Changing a minibinder against an N-acetyltransferase domain-containing protein

The target was an N-acetyltransferase domain-containing protein from a Gammaproteobacteria bacterium.

Target sequence: MNLAKKSLATSFTTKRLIVRCHEKNDMEPLYEAARESIKQVYPFLPWCHPNYKKNDSKIWLEHSASQWASNNAYNFAIYDKLSGRFIGGCGLNRIDDHPVANLGYWIRSSEMNKGYATEAAIGLIEYGFRNLSFFRIEIIMSVNNPASKLVAEKSGGIFEGILKNRLFLHNTLHDAFLYAVTP

Starting binder sequence: MKVGDLVKVDSSVGNFEAEVLELSDDTVKVFIKIDDPYLPKELEVESKKGDDGIFYPSKKVKITPSQSLAVLVKYDENGELVVKIAPEPGGYVQ

Structure prediction before any mutation:
Amino acid sequence: MNLAKKSLATSFTTKRLIVRCHEKNDMEPLYEAARESIKQVYPFLPWCHPNYKKNDSKIWLEHSASQWASNNAYNFAIYDKLSGRFIGGCGLNRIDDHPVANLGYWIRSSEMNKGYATEAAIGLIEYGFRNLSFFRIEIIMSVNNPASKLVAEKSGGIFEGILKNRLFLHNTLHDAFLYAVTP
Amino acid sequence: MKVGDLVKVDSSVGNFEAEVLELSDDTVKVFIKIDDPYLPKELEVESKKGDDGIFYPSKKVKITPSQSLAVLVKYDENGELVVKIAPEPGGYVQ
């Protein structure tokens, strides 16, 4: 049985991280990380809401597997390679039926500001081009989110403009910066 | 369960009602109403049965330009359909 070779097809590594397709056992660490991170993540990522429950993680993990199978999205758990600690999540969401994706990520609050977002994003972009045959990956964030803007820049994103009223967050429209990476 | 029946919704977020529009052995189409003053959305979600017997959406279930829902439809232990809805951690960086 070649489980290691199969996981290489659905994972990649970076200097400090193992970034892999979600597994059933991610439910508890995902839940714990989400609960820890509400104050930092919820303002720009409404999924991480104050009433987040384990059942939300369970539903997401089942849904994520089907998104991968249908080529709608490729979502990954991020783990520290040495400690085995759950760091966050990231993924590529196919835009319509085109080989163009939006890149998303989040880092648990206790692991923020350690360069993990940029490290994961760089690896994910390379994976997307090489393994998923994307030829454009977009990184879009609220103009009020300078940390995410910095990640896009450090990941090799080229600024392409301001998208007016592009994001709807907490019942408010936000303008967004558009960054893109091409092979 | 019959076409037109209200379907039980299992969700920790939002005010959702669901109704079966179409049902076959391997597909289901549900109509989801979102009772939210800022998101008065009605969604048709077509799903196909996976190898695990759970129906998964054929397309991403977007509720705004920047927000999506994780949706699945399955039979409970009594043979009744349940629509399960959770916030989607993936998606856009904001």

All structures and binding changes described here were computed, and none was measured.

Round 1 made the change T64W in a binder loop, and predicted binding was on par with that of the starting design, which remained the baseline. Threonine had rested against target F168, and tryptophan also reached target L173. Nearby hydrogen bonds were both gained and lost, and the added hydrophobic contact brought no net benefit.

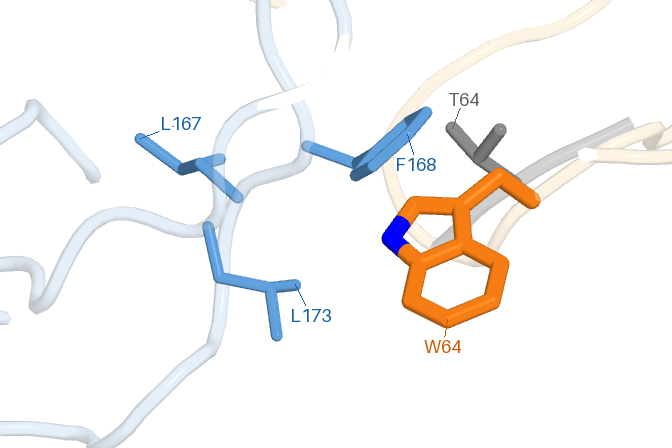
T64W beside target L167, F168 and L173, with the old side chain gray, the new one orange and target residues blue. The close-ups each come from a single predicted structure, whose polar contacts are dashed; the discussion ignores those that don't recur across predictions.

Round 2 tried S12E, and predicted affinity stood far below the baseline. The loop serine had hydrogen-bonded to target D56, touched target K53 and bonded through its backbone to target N51. The variant could not be placed reliably, but a longer, negative side chain would plausibly be crowded here and repelled by the aspartate.

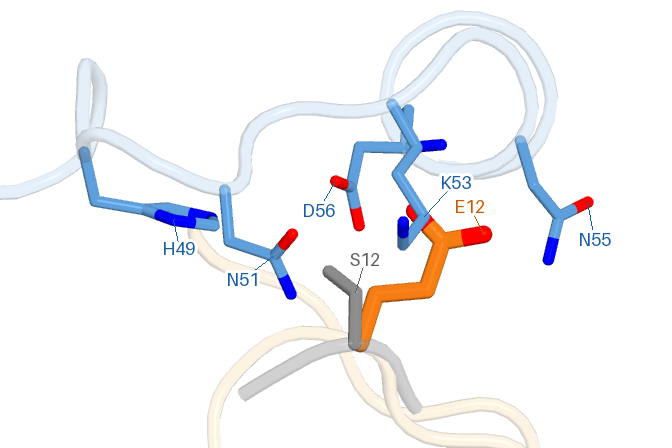
S12E, overlaid on the baseline pose, near target N51, K53 and D56.

Round 3 compared V13K with the baseline, and modelled binding was stronger. Valine and lysine both lay against target H49, so the contacts did not explain the gain. Lysine may suit this loop because its carbon chain can pack while its charged tip stays in water. V13K was carried forward.

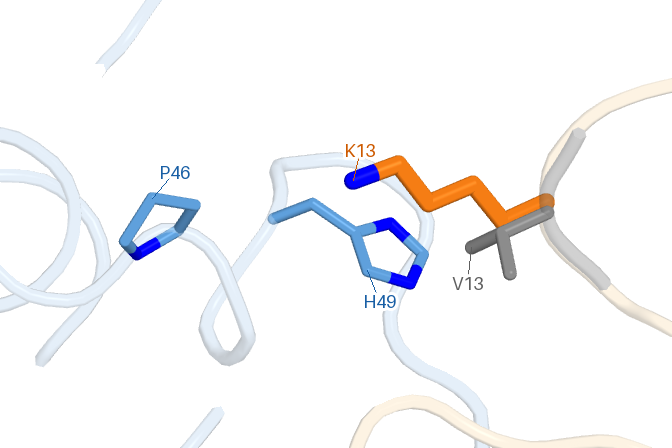
V13K beside target P46 and H49.

In round 4, the predicted consequence of A86V was greatly weakened binding. Alanine, on binder strand 6, had fitted against target D56 and I59, whereas valine kept only I59. Binder D10 and S12 also lost contacts with target N55, N51 and K53, suggesting that the branched side chain wedged the neighboring surfaces apart.

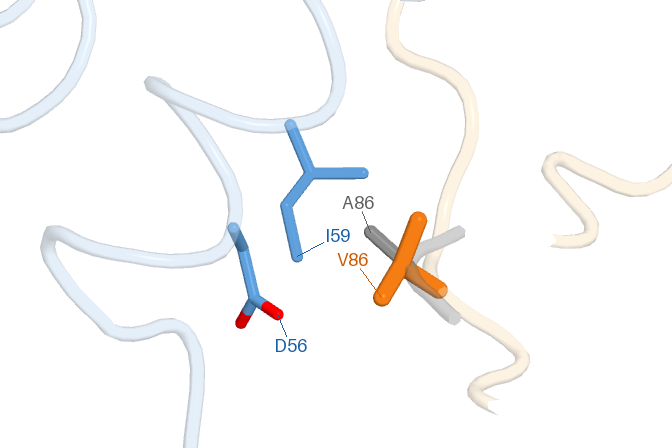
A86V beside target D56 and I59.

Round 5 introduced Y38N, and computed binding was about as good as that of the baseline, which was kept. The loop tyrosine had leaned on target N171. Asparagine held that contact and added a hydrogen bond to it, so an aromatic ring appeared unnecessary here.

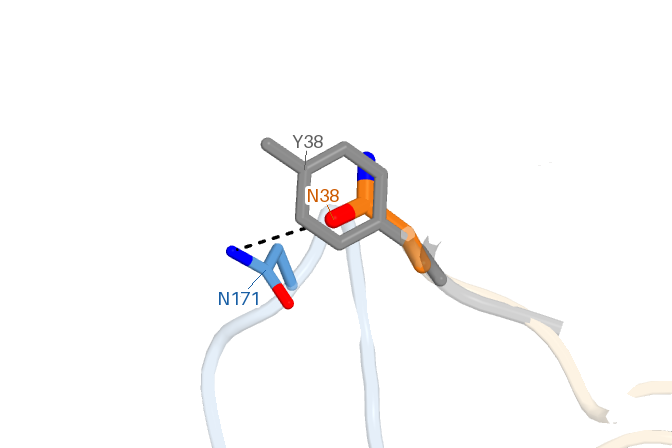
Y38N beside target N171.

After K84S in round 6, predicted affinity stood level with the baseline. Serine, like lysine, touched target I59 from strand 6. Binder K74 gained a salt bridge to target E62 but approached the positive target K58, and binder E88 switched its hydrogen bond from target Q67 to H63. These shifts may have offset one another, and the lysine stayed.

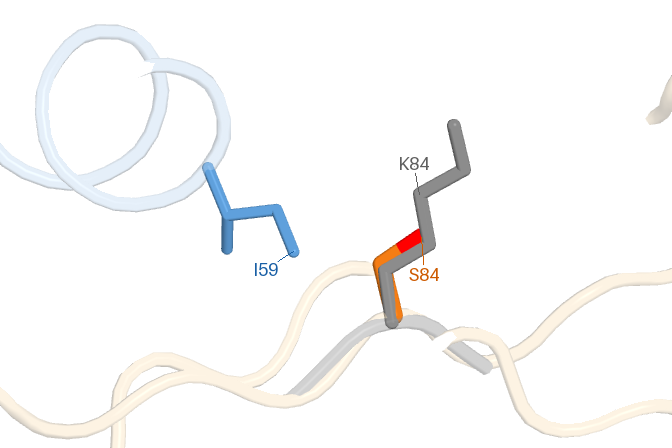
K84S beside target I59.

Round 7 set P57G against the baseline, and modelled binding was weaker. Proline on strand 4 had packed against target H63, while glycine made no lasting contact. Binder Y56 and V71 also lost that histidine, although binder S58 gained a hydrogen bond to it. Replacing a rigid residue with a very flexible one may have loosened this stretch.

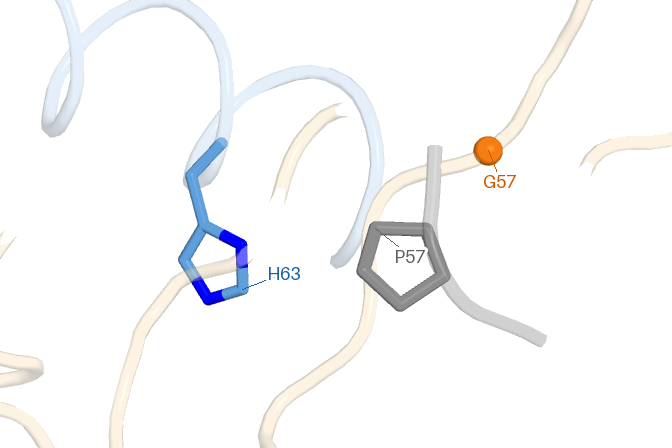
P57G beside target H63.

Round 8 tested E88W, with the predicted consequence that binding was preserved. The loop glutamate had touched target W60 and hydrogen-bonded to target Q67. Tryptophan spread over target W60, H63 and Q67 without that bond, and binder K60 lost its bond to target N93. Broader packing seemed only to repay the lost polar contacts, and the change was not kept.

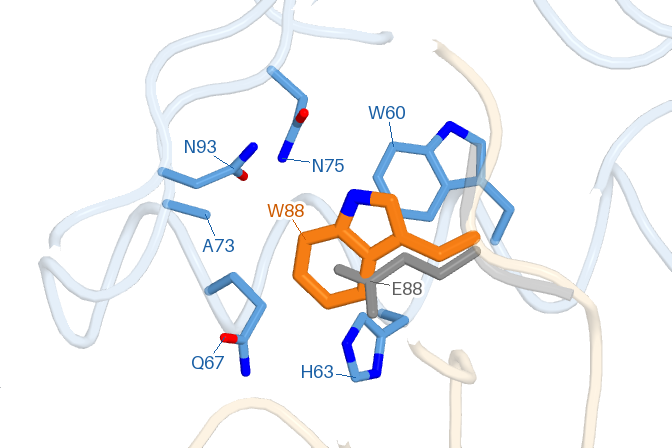
E88W among target W60, H63, Q67 and N93.

Round 9 combined P89V and Q94H, and predicted binding was far worse than that of the baseline. Binder P89 had sat against target W47 and W60. Binder Q94, at the C-terminus, had nestled among target V41, Y105, W106 and M112, with hydrogen bonds to target Y105, I107 and N145. No dependable pose emerged, and neither change could be blamed alone.

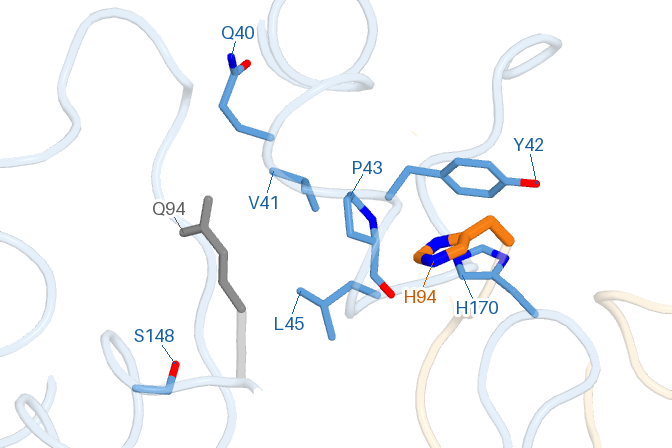
Q94H, overlaid on the baseline pose, near target Q40, V41, L45 and S148.

With P87L in round 10, computed affinity stood above the baseline. Proline on strand 6 had contacted target W47, Y52 and D56, while leucine touched only W47. Binder E88 gained packing against target H63, but binder P57 and V71 lost their contacts with it. Leucine may fit the tryptophan ring better, though the contacts did not readily explain the gain. P87L joined V13K in the baseline.

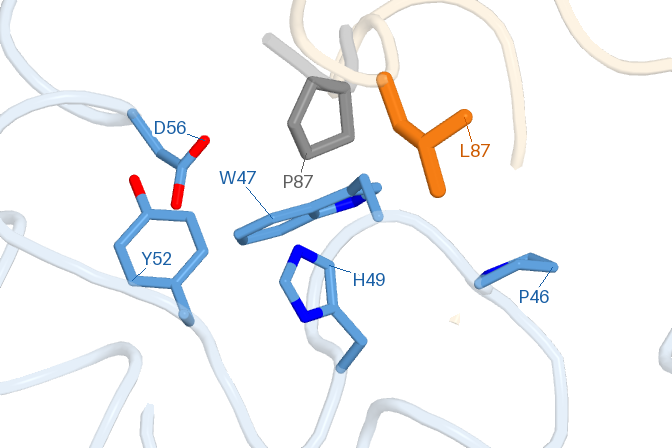
P87L among target P46, W47, Y52 and D56.

Round 11 paired Y56N with E88Q, and against the baseline, predicted binding was much weaker. Tyrosine on strand 4 had covered target E62, H63 and S66, but asparagine reached only S66, to which it hydrogen-bonded. Glutamine kept target W60 while losing the glutamate's contact with target H63 and bond to Q67. Either loss could have mattered, and new salt bridges to target E62 did not rescue the pair.

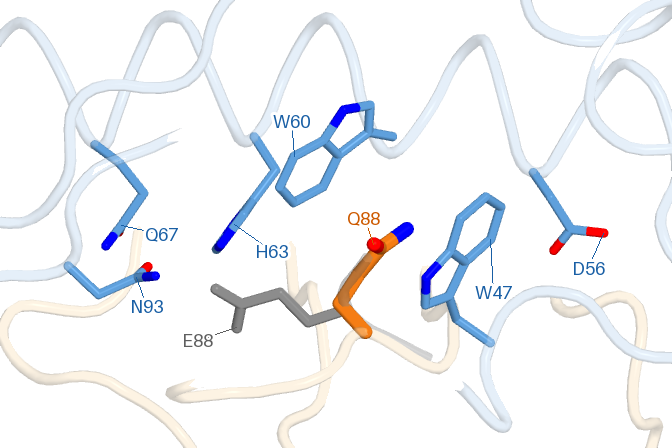
E88Q among target W60, H63 and Q67.

In round 12, the modelled consequence of Q94W was weakened binding. Tryptophan lay against target L45 and gave up the glutamine's network around target Y105, W106 and I107. Binder Y92 also lost its backbone pairing with target Y105. The bulky ring probably could not fit where the slimmer, polar glutamine had anchored the tail.

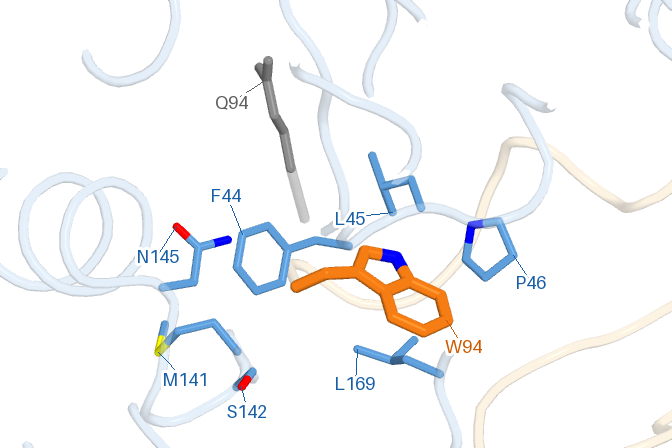
Q94W near target F44, L45, P46 and N145, with the previous binder overlaid on the new pose.

Round 13 made the change Y38D, and predicted binding was worse than that of the baseline. Tyrosine by now touched target F168 as well as N171, and aspartate kept only N171. Since the similarly sized asparagine had been tolerated on an earlier baseline, the negative charge or the absence of asparagine's hydrogen bond was a likelier cause than size alone.

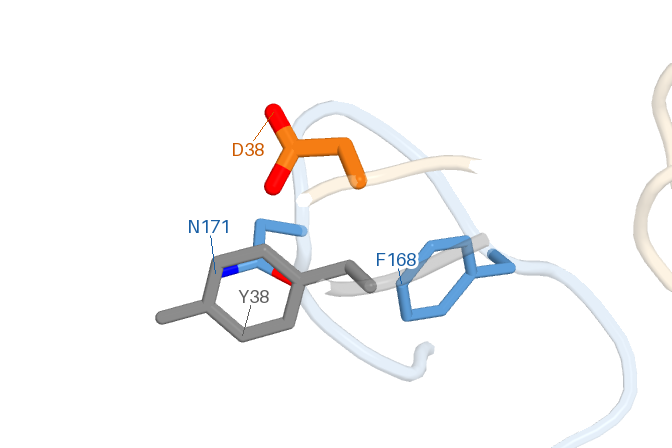
Y38D beside target F168 and N171.

After Y92F in round 14, expected affinity stood level with the baseline. Phenylalanine retained the backbone pairing with target Y105 and the contact with target L167, and it packed against target R166 where tyrosine had formed a hydrogen bond. The hydroxyl therefore seemed dispensable, though the baseline kept tyrosine.

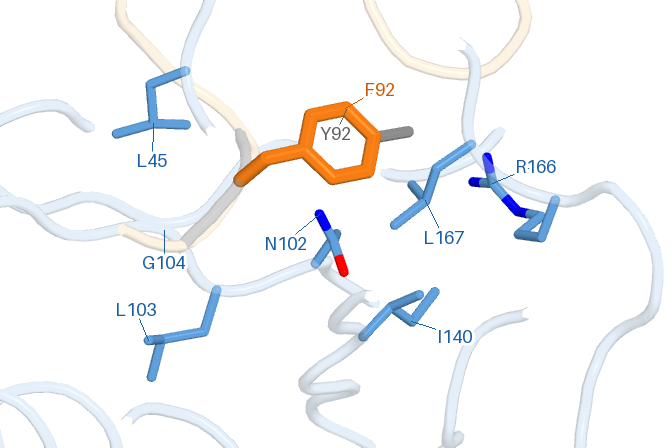
Y92F among target N102, R166 and L167.

Round 15 compared Y56H plus K74L with the baseline, and computed binding was far weaker. Binder Y56 had spanned target E62, H63 and S66, while binder K74 on strand 5 had sat near the like-charged target K58. Any relief of that repulsion was apparently outweighed, but with no trustworthy pose and both changes made together, the cause remained open.

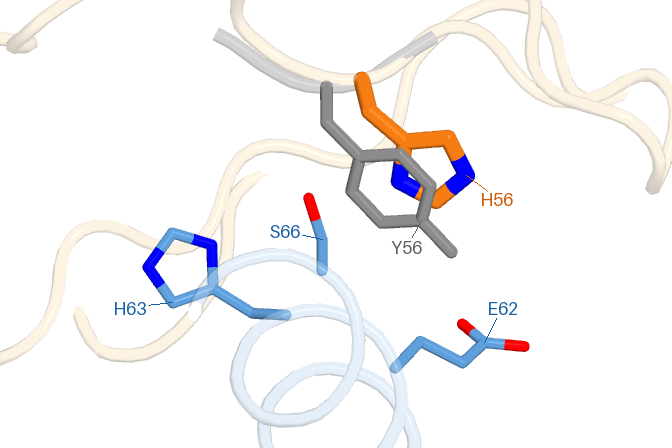
Y56H, overlaid on the baseline pose, near target E62, H63 and S66.

Round 16 brought I85M and E88D, whose predicted consequence was weakened binding. Isoleucine on strand 6 had only grazed target I59, and methionine merely brushed target D56 and I59. Aspartate kept target W60 but lost H63 and Q67, and binder P89 lost its backbone bond to target W47. Aspartate's shorter reach was a plausible cause, although its effect was not isolated.

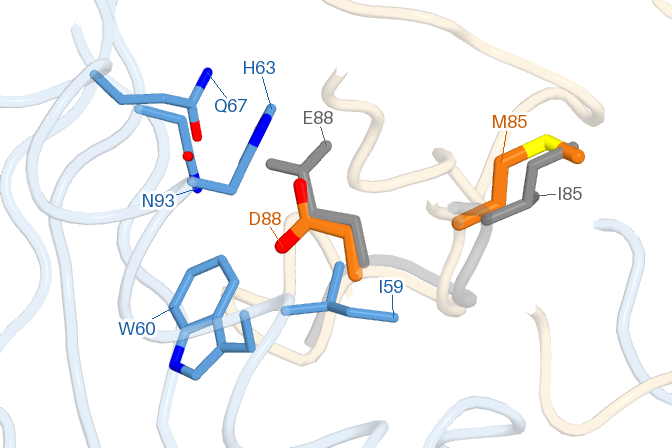
E88D and I85M near target I59, W60, H63 and Q67.

Round 17 combined F31K and P89M, and predicted binding was better than that of the baseline. Position 31, on binder strand 2, had no persistent target contact before or after. Methionine kept the proline's packing against target W47 and W60 and reached target L30, although the backbone bond to W47 was lost. Binder E88 and Q94 gained hydrogen bonds to target N93 and S148, respectively. Methionine may have filled a hydrophobic pocket more fully, but neither change was tested alone. Both were carried forward.

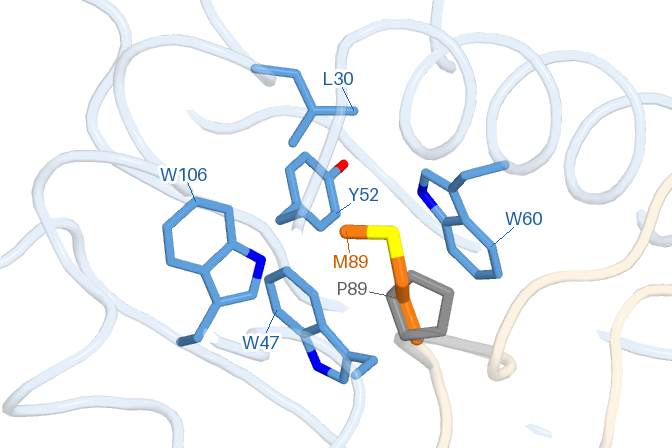
P89M among target L30, W47 and W60.

With K74R and A86P in round 18, modelled affinity stood far below the baseline. Binder K74 had formed a salt bridge with target E62 while lying near target K58, and binder A86 had touched target I59. The variant yielded no reliable complex. Proline lacks a backbone amide hydrogen and may have disrupted strand 6, though arginine could also have contributed.

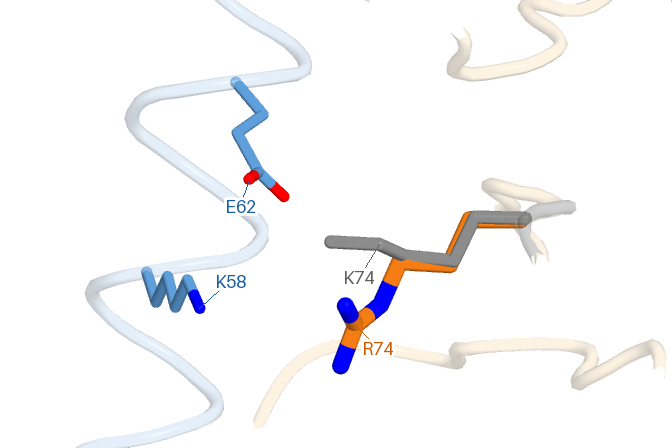
K74R, overlaid on the baseline pose, near target K58 and E62.

The best design came from round 17 and carried V13K, F31K, P87L and P89M. It was predicted to bind far better than the starting design, and its interface was modelled with confidence.

Final binder sequence: MKVGDLVKVDSSKGNFEAEVLELSDDTVKVKIKIDDPYLPKELEVESKKGDDGIFYPSKKVKITPSQSLAVLVKYDENGELVVKIALEMGGYVQ

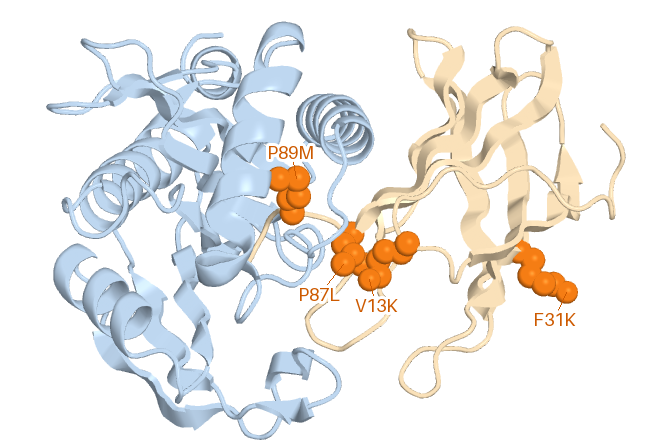
The final complex, with the target pale blue, the binder pale orange and side chains that differ from the start as orange spheres.

Overall, the predictions favored flexible hydrophobic side chains facing the target's tryptophans: binder L87 against target P46 and W47, and binder M89 against target L30, W47 and W60, the latter supported only together with F31K. They also favored a tail paired with the backbone of target Y105, with either tyrosine or phenylalanine at binder position 92 and glutamine at 94. Between these, binder V93 packed against target L103, Y105 and M141.

Along the target stretch from H49 to Q67, the preferred binder had small residues at S12 and A86, lysine at 13 and proline at 57. It retained Y56 against target E62 and S66, and a side chain at 88 long enough to reach target Q67, for which glutamate and tryptophan both served. Beside target N171, a neutral residue able to hydrogen-bond suited binder position 38. Enlarging binder position 64 or shortening 84 made little predicted difference.

The predictions argued against negative charge at binder positions 12 and 38, glycine at 57, and added bulk at 86 or 94. Replacing binder Y56, shortening E88 or placing proline at 86 also looked risky, although that evidence came only from paired changes.